Substitutions in a minibinder against a Bacillota nuclear transport factor 2 family protein

The binder covers a largely hydrophobic surface on a nuclear transport factor 2 family protein from Bacillota. Helices and strands of the target supply aromatic, aliphatic and methionine side chains, and several charged residues also line the site. The binder is a helical minibinder of 66 residues. All structures and binding effects described here, however plausible, are computed rather than measured.

Target sequence: MENKFEEKIKNRLHRAWEEWKPGYEDWIKWSDGLYAPDATIIAIGDEPQRFKDYQKSMKDQRDMFAMDMGAIENCVAEDKTVAISYKMYLTPNQTMGKLEAGKTITIKVTEFNTFAEIPGYDEPMVTRLELISNSL

Starting binder sequence: GAGFGLLAALVMVELLSEEDWKEVKRKTKNKKSIEALKKNLRILKKSYKDKEFQKKVEKALEILSQ

Here is the predicted structure of the unmutated complex.
């Protein structure tokens, strides 16, 4: 029996990738539309942090890199979780040692997004993001 | 897609020598950018159990705090 919620959340992530834009204000709108207010992010390990706190910290770090995302390469859903893989592109804004201005670094990313139906929202929202990097 | 701040910090730890970190500190004029980077480095240190990685993060944090 096919799970319609799994297809719904896969489609939601594909739409998110179509809508993603690199600027901070656009990214804030994008992330507010995808991640629940109390969502957590678990980055490359076991330590959760509140997504809202991470979101605020990103304003100042964006001065160092131009950022872009590649298309979703793999997408698998099970129950309420979607696993995706894609490439992320980081281009330093100035030369800082081995980080060369204008020379793009490619990172292979795998992430797990757990969705929930949340009262007050008319589509599923991510409540938990777990990020795994293939480069390590 | 929201994780690029942490991924950028991770790449920097993997690529940058001590001298490179000094150049990052010297060339980054926005002190809030340095503090944001340090926040992500502290998260990575808590997230990874590898002692050699933790030592590299500690050195980066020391340099960024000078």
């Amino acid at each position: 029996m096919e799970n319609k919620f799994e297809e719904k959340i896969k489609n939601r992530l594909h739409r998110a990738w179509e809508e993603w834009k690199p600027g901070y204000e656009d990214w804030i709108k994008w992330s507010d539309g995808l991640y629940a207010p109390d969502a957590t992010i678990i980055a490359i390990g076991d330590e959760p942090q509140r997504f809202k706190d991470y979101q605020k910290s990103m304003k100042d770090q964006r001065d160092m890199f131009a950022m872009d995302m590649g298309a979703i390469e793999n997408c698998v859903a099970e129950d309420k979780t979607v696993a995706i893989s894609y490439k992320m592109y980081l281009t330093p804004n100035q030369t800082m040692g081995k980080l060369e201005a204008g020379k793009t670094i490619t990172i292979k990313v795998t992430e797990f997004n757990t969705f929930a139906e949340i009262p007050g929202y008319d589509e599923p929202m991510v409540t938990r993001l777990e990020l795994i990097s293939n480069s390590l | 897609g929201a994780g690029f701040g942490l991924l950028a910090a991770l790449v920097m730890v993997e690529l940058l020598s001590e001298e490179d970190w000094k150049e990052v500190k010297r060339k980054t004029k926005n002190k809030k950018s340095i503090e944001a980077l340090k926040k992500n480095l502290r998260i990575l240190k808590k997230s990874y159990k590898d002692k050699e990685f933790q030592k590299k993060v500690e050195k980066a944090l020391e340099i960024l705090s000078q």

Candidate 1 carries A2→P in the binder's opening loop, where alanine lies against target Y35 and F51 and forms a backbone hydrogen bond to Y54. The prediction is no change from the running best, here the starting design. Proline keeps these contacts and adds packing on target Y54 and L129, so its ring appears to fit without benefit.

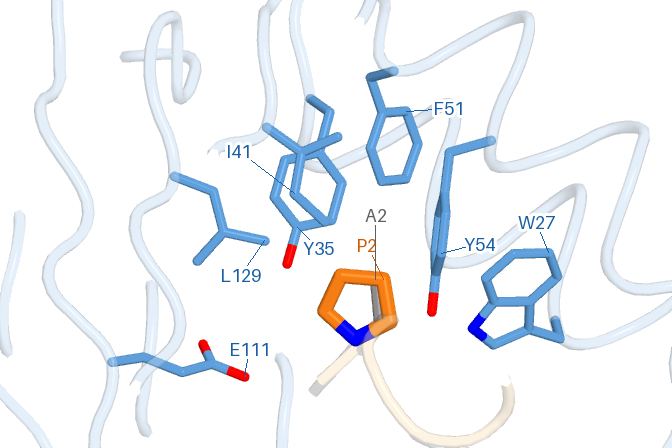
A2→P with target Y35, F51, Y54 and L129, showing the old side chain in gray, the new one in orange and target residues in blue. Each close-up shows one of several predicted models, with close polar atoms joined by dashes; the text follows the consensus of the predictions, so the two can differ.

Candidate 2 combines G1→Y, A2→Y, G5→Y and S47→L. The first three original residues make backbone hydrogen bonds to the target (G1 to Y86, A2 to Y54, G5 to Y54 and Q61), and S47 bonds to the backbone of target A43. In predicted binding, the set is a step backward. The tyrosines reach target residues including M88, W27 and M58, and L47 meets target E47 and Q49, but the original bonds disappear. Three bulky rings may unseat the binder's N terminus, although no substitution is isolated.

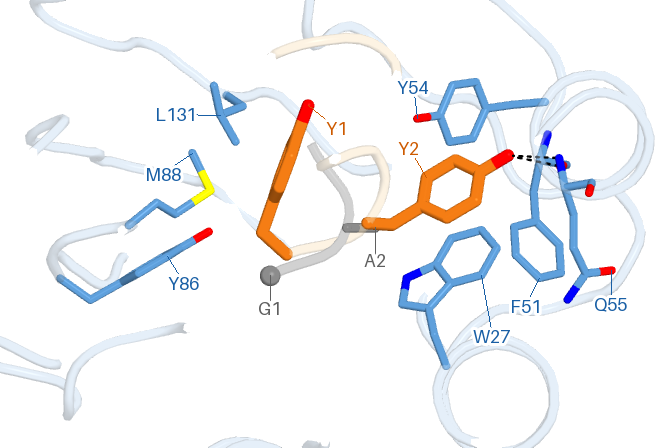
G1→Y and A2→Y with target W27, Y54, Q55, M88 and L131.

Candidate 3 introduces F4→L in the binder's first helix, where phenylalanine contacts target W20, M58, M67 and M88. The variant is modelled as a compromised binder. Leucine retains M67 and M88 but loses W20 and M58, suggesting that it underfills this hydrophobic pocket.

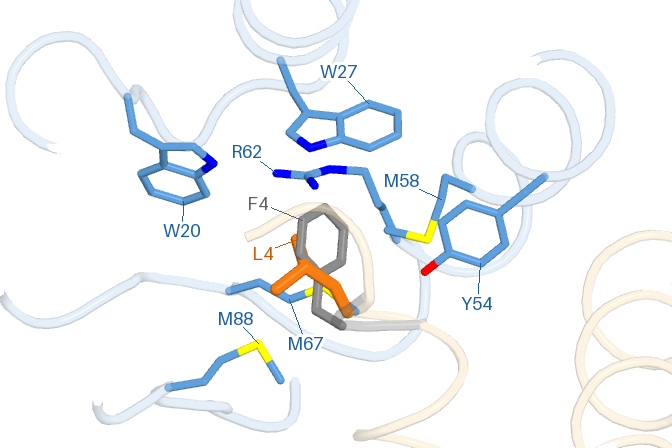
F4→L with target W20, M58, M67 and M88.

Candidate 4 carries L6→Y, A9→M, V24→I and K27→R. In the first helix, L6 contacts target I41, A43 and Y54, and A9 grazes Q61; in the second, V24 and K27 engage the target loop from Q94 to M96. The computed result is a large regression. Y6 hydrogen bonds to target Q49 and M9 rests on Q61, but packing on target M96 fades and binder G3 and G5 each lose a backbone bond. Those losses may contribute, but the responsible substitution is unknown.

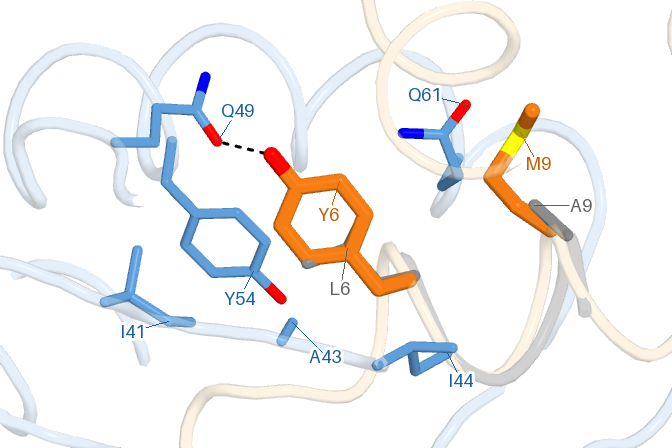
L6→Y and A9→M with target A43, I44, Q49, Y54 and Q61.

Candidate 5 makes the substitution F4→W, enlarging the ring that sits among target W20, M58, M67 and M88. It is predicted to be neither a gain nor a loss. Tryptophan keeps the methionines and exchanges W20 for target W27, Q61 and R62. The pocket seems to accept a larger aromatic group without rewarding it.

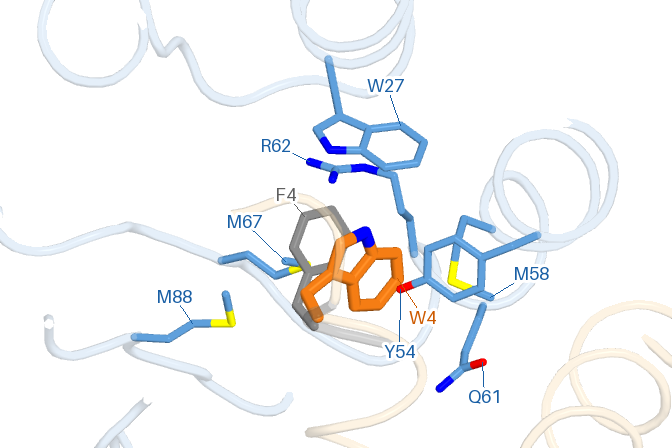
F4→W with target W27, M58, Q61, R62, M67 and M88.

Candidate 6 carries D20→R in the second helix, where aspartate touches target G97 and forms a salt bridge with K98. The modelled variant is a severely compromised binder. The arginine cannot be placed reliably, so its contacts are unknown. Replacing attraction to K98 with repulsion between positive charges is a likely cause.

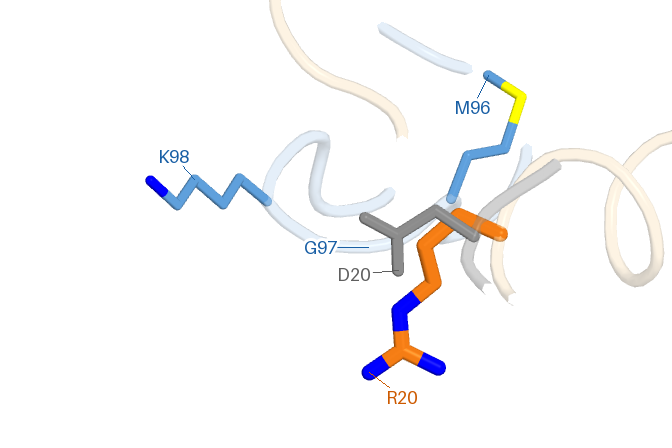
D20→R with target M96, G97 and K98.

Candidate 7 introduces S17→D in the loop between the first two helices, where serine only brushes target K98. The prediction is an improvement on the running best. D17 forms a salt bridge with K98, while binder D20 gains packing on that lysine and a hydrogen bond to its backbone. A second carboxylate probably secures this target loop more firmly. S17→D is carried forward.

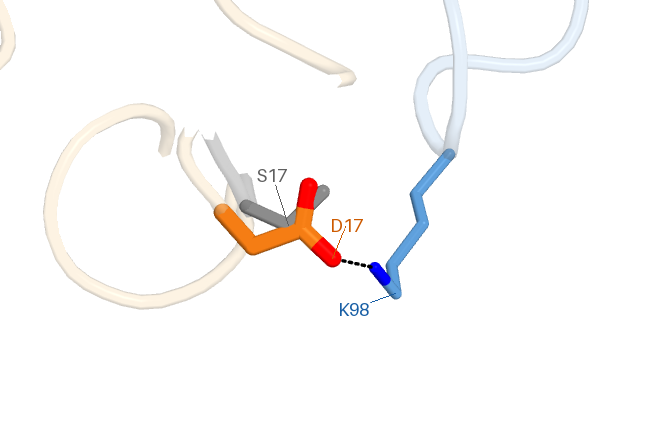
S17→D with target K98.

Candidate 8 combines L15→F, N30→D, A36→G and K39→E. Binder L15 lies against target K98 and N30 hydrogen bonds to target D63, while A36 and K39 in the third helix make only glancing contact. For expected binding, this is a step backward. F15 rests on target L99, G36 remains marginal, E39 has no stable partner, and D30 puts a negative charge beside D63. Charge repulsion and a helix loosened by glycine are both possible causes.

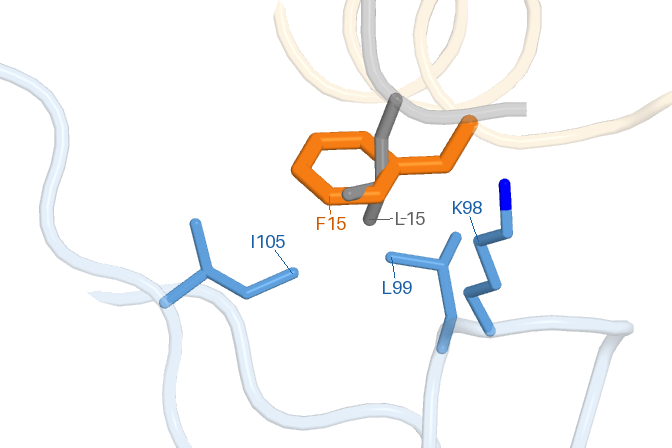
L15→F with target K98, L99 and I105.

Candidate 9 carries G1→N at the binder's N terminus, whose backbone bonds to target E111 in the running best. The variant is computed to be an equivalent binder. Asparagine packs against and hydrogen bonds to target Y86, and its backbone bonds to W27. The new interactions may simply offset the old one, and the substitution is not retained.

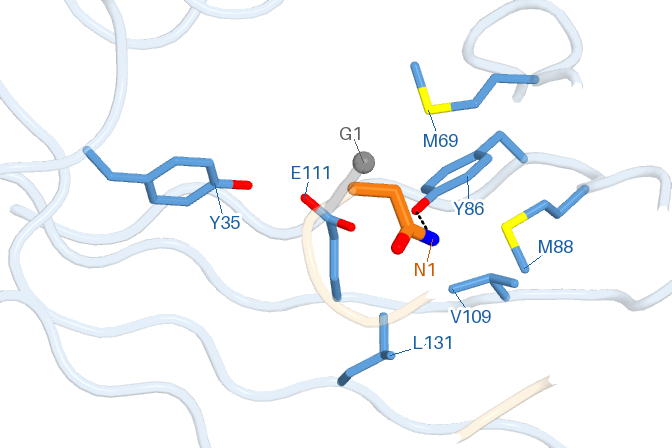
G1→N with target Y86, M88 and E111.

Candidate 10 combines G1→N, T28→V, S33→A and A36→F. Binder G1 bonds to target E111 and S33 to target D60 and D63, while T28 skims target M64, Q94 and M96, and A36 skims S57, D60 and Q61. The set is a predicted improvement on the running best. N1 bonds to target Y86, V28 and A33 both meet target M64, and F36 covers target Y54, S57 and Q61. The added nonpolar packing apparently outweighs lost hydrogen bonds, including those from the backbone of binder residues 2 to 4 to Y54. Since G1→N alone is neutral, the other three probably matter, though their shares are unresolved. All four are carried forward.

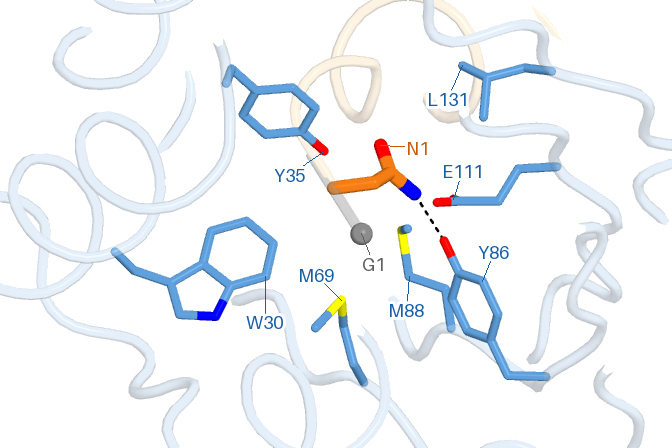
G1→N with target M69, Y86, M88 and E111.

Candidate 11 introduces Y48→I in the loop after the third helix, where tyrosine leans on target I44. Modelled binding neither gains nor loses. Isoleucine keeps the contact, which suggests that it needs no aromatic ring.

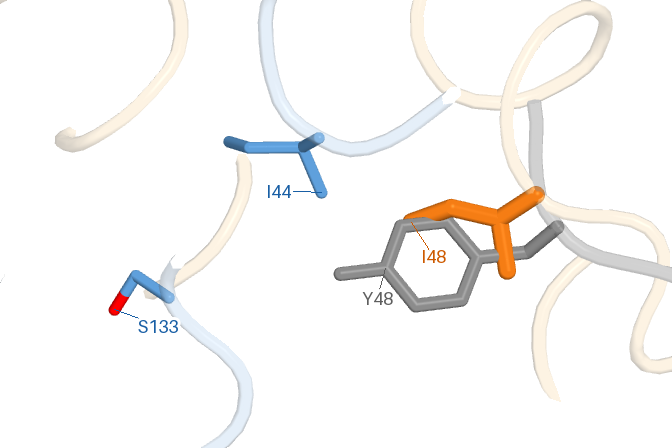
Y48→I with target I44 and S133.

Candidate 12 carries A2→L, F4→Y, N30→Q and K46→H. Binder A2 contacts target Y35, I41 and F51, F4 fills the methionine-rich pocket, N30 bonds to target D60 and D63, and K46 pairs with target E47. The variant is predicted to be a much poorer binder. L2 spreads to further target residues and Y4 trades target L90 for Q61 and R62, while Q30 loses the hydrogen bonds and H46 the salt bridge. These polar losses, or a hydroxyl in a nonpolar pocket, could explain the decline.

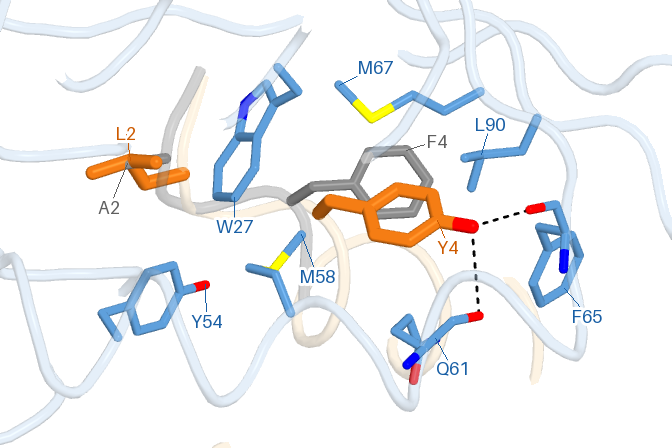
F4→Y and A2→L with target W27, Y54, M58, Q61, M67 and L90.

Candidate 13 combines L6→Y, L10→F, K32→R and F36→V. Binder L6 and F36 share target Y54, with F36 also covering S57 and Q61; L10 grazes target S133, and K32 rests on target D60. The computed outcome is no change from the running best. Y6 adds target I41, A43 and L131, F10 reaches I44, and R32 forms a salt bridge with D60, but V36 loses Y54. Gains and losses may cancel, and tyrosine at position 6 appears tolerable in this setting.

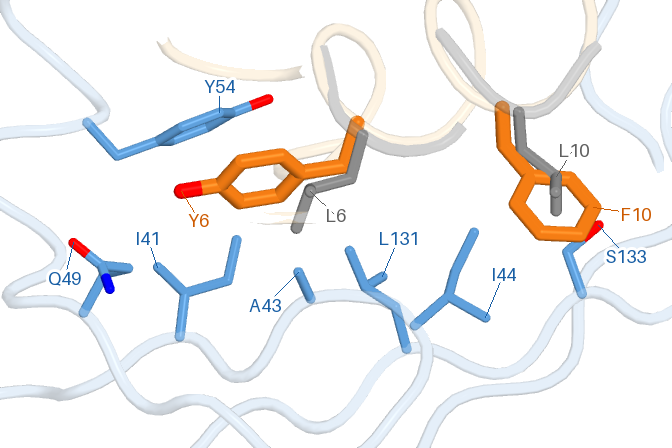
L6→Y and L10→F with target I41, A43, I44, Y54 and L131.

Candidate 14 introduces M12→I in the first helix, where methionine touches target M64, F65 and L99. In predicted binding, it is a large step backward. Isoleucine keeps F65 and L99 but loses M64, and the binder's N-terminal contacts rearrange. A shorter, β-branched side chain probably cannot span this site as flexible methionine does.

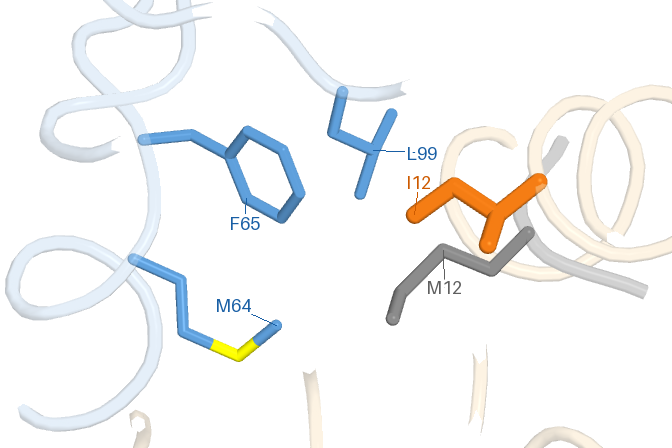
M12→I with target M64, F65 and L99.

Candidate 15 carries L6→M, replacing a leucine that lies against target Y54. The variant is modelled as equivalent to the running best. Methionine contacts target A43 and I44 instead, apparently exchanging one nonpolar patch for another of similar value.

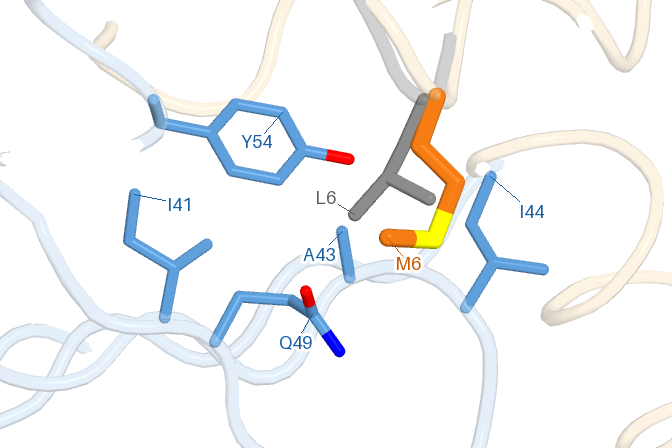
L6→M with target A43, I44 and Y54.

Candidate 16 combines E23→Y, V28→E, K32→R and K39→G. Binder E23 contacts target M96 and G97, V28 contacts M64, K32 contacts D60, and K39 lies at the fringe of the interface. The prediction is a large regression. Y23 and R32 make only faint contact, G39 has no lasting partner, and E28 gives up M64 and sits near target D63. Repulsion between acids is again plausible, but lost packing and a new glycine in a helix may also contribute.

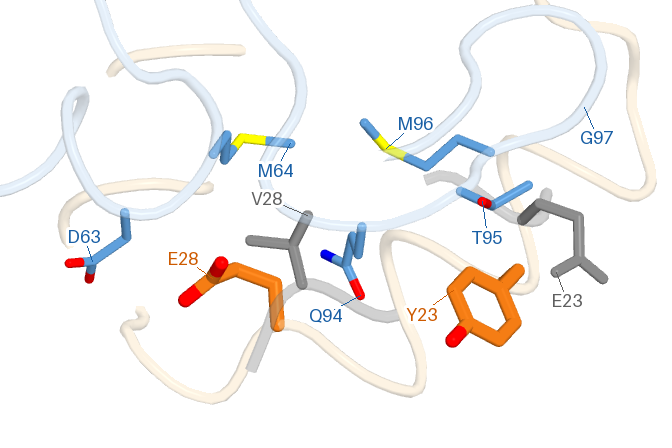
V28→E and E23→Y with target D63, M64, T95, M96 and G97.

Candidate 17 introduces G3→A in the opening loop, where glycine scarcely reaches target I41, L129 and L131. Expected binding is neither better nor worse. The new methyl group meets L131, a contact perhaps too small to matter.

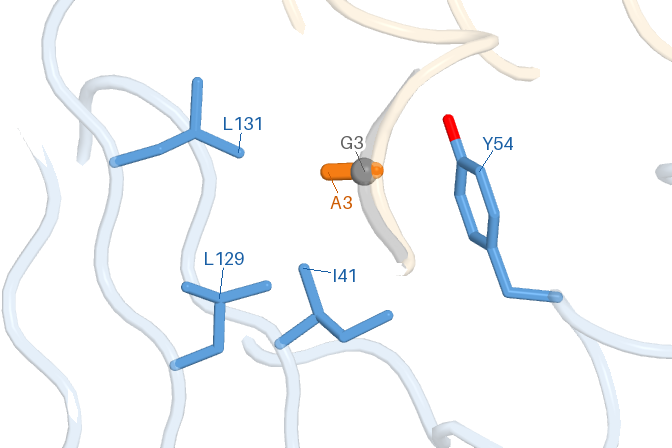
G3→A with target I41, L129 and L131.

Candidate 18 carries K27→R in the second helix, where lysine makes hydrogen bonds with target Q94 and the backbone of T95. The variant is computed to bind as the running best does. Arginine only brushes target Q94, T95 and M96, suggesting that the lost bonds contribute little.

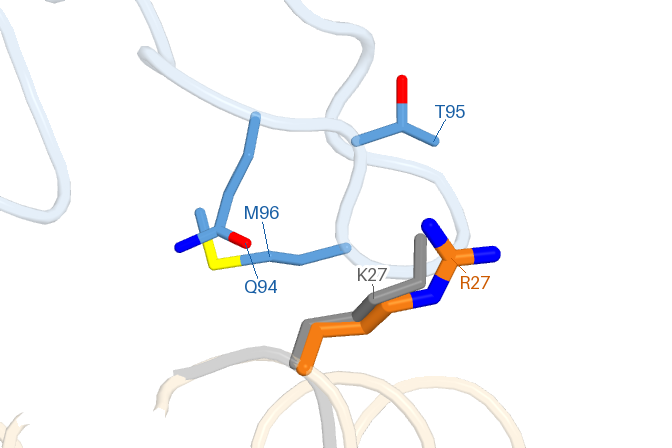
K27→R with target Q94, T95 and M96.

The best design overall is candidate 10, which carries G1→N, S17→D, T28→V, S33→A and A36→F. It is predicted to bind far better than the starting design, and its interface is modelled with confidence.

Final binder sequence: NAGFGLLAALVMVELLDEEDWKEVKRKVKNKKAIEFLKKNLRILKKSYKDKEFQKKVEKALEILSQ

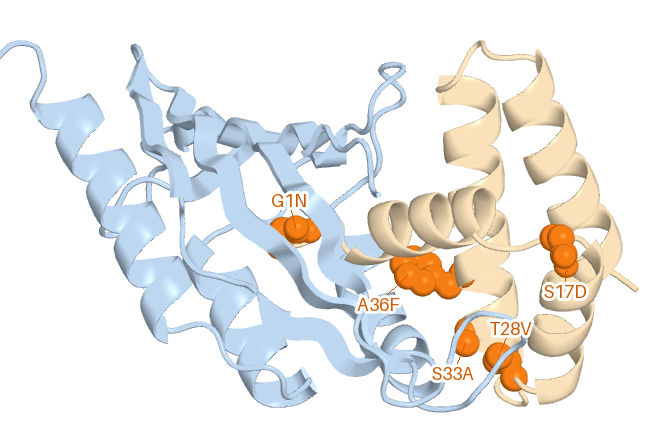
The final complex, with the target in pale blue, the binder in pale orange and side chains that differ from the start as orange spheres.

Against this target, the predictions favor a hydrophobic first helix with a large nonpolar aromatic at position 4, among target M58, M67 and M88, and methionine at position 12, spanning target M64, F65 and L99. They favor aspartates at binder positions 17 and 20, both paired with target K98. As a group, small nonpolar residues at positions 28 and 33 against target M64 and phenylalanine at position 36 against target Y54 are also favored. Binder positions 1, 2, 3, 6, 27 and 48 each accept a single substitution with no predicted gain.

The predictions argue most directly against leucine at binder position 4, isoleucine at 12 and arginine at 20. On the weaker evidence of combined substitutions, they also disfavor acids at positions 28 and 30 near target D63, several bulky rings at the binder's N terminus, and loss of the polar contacts made by binder N30 and K46.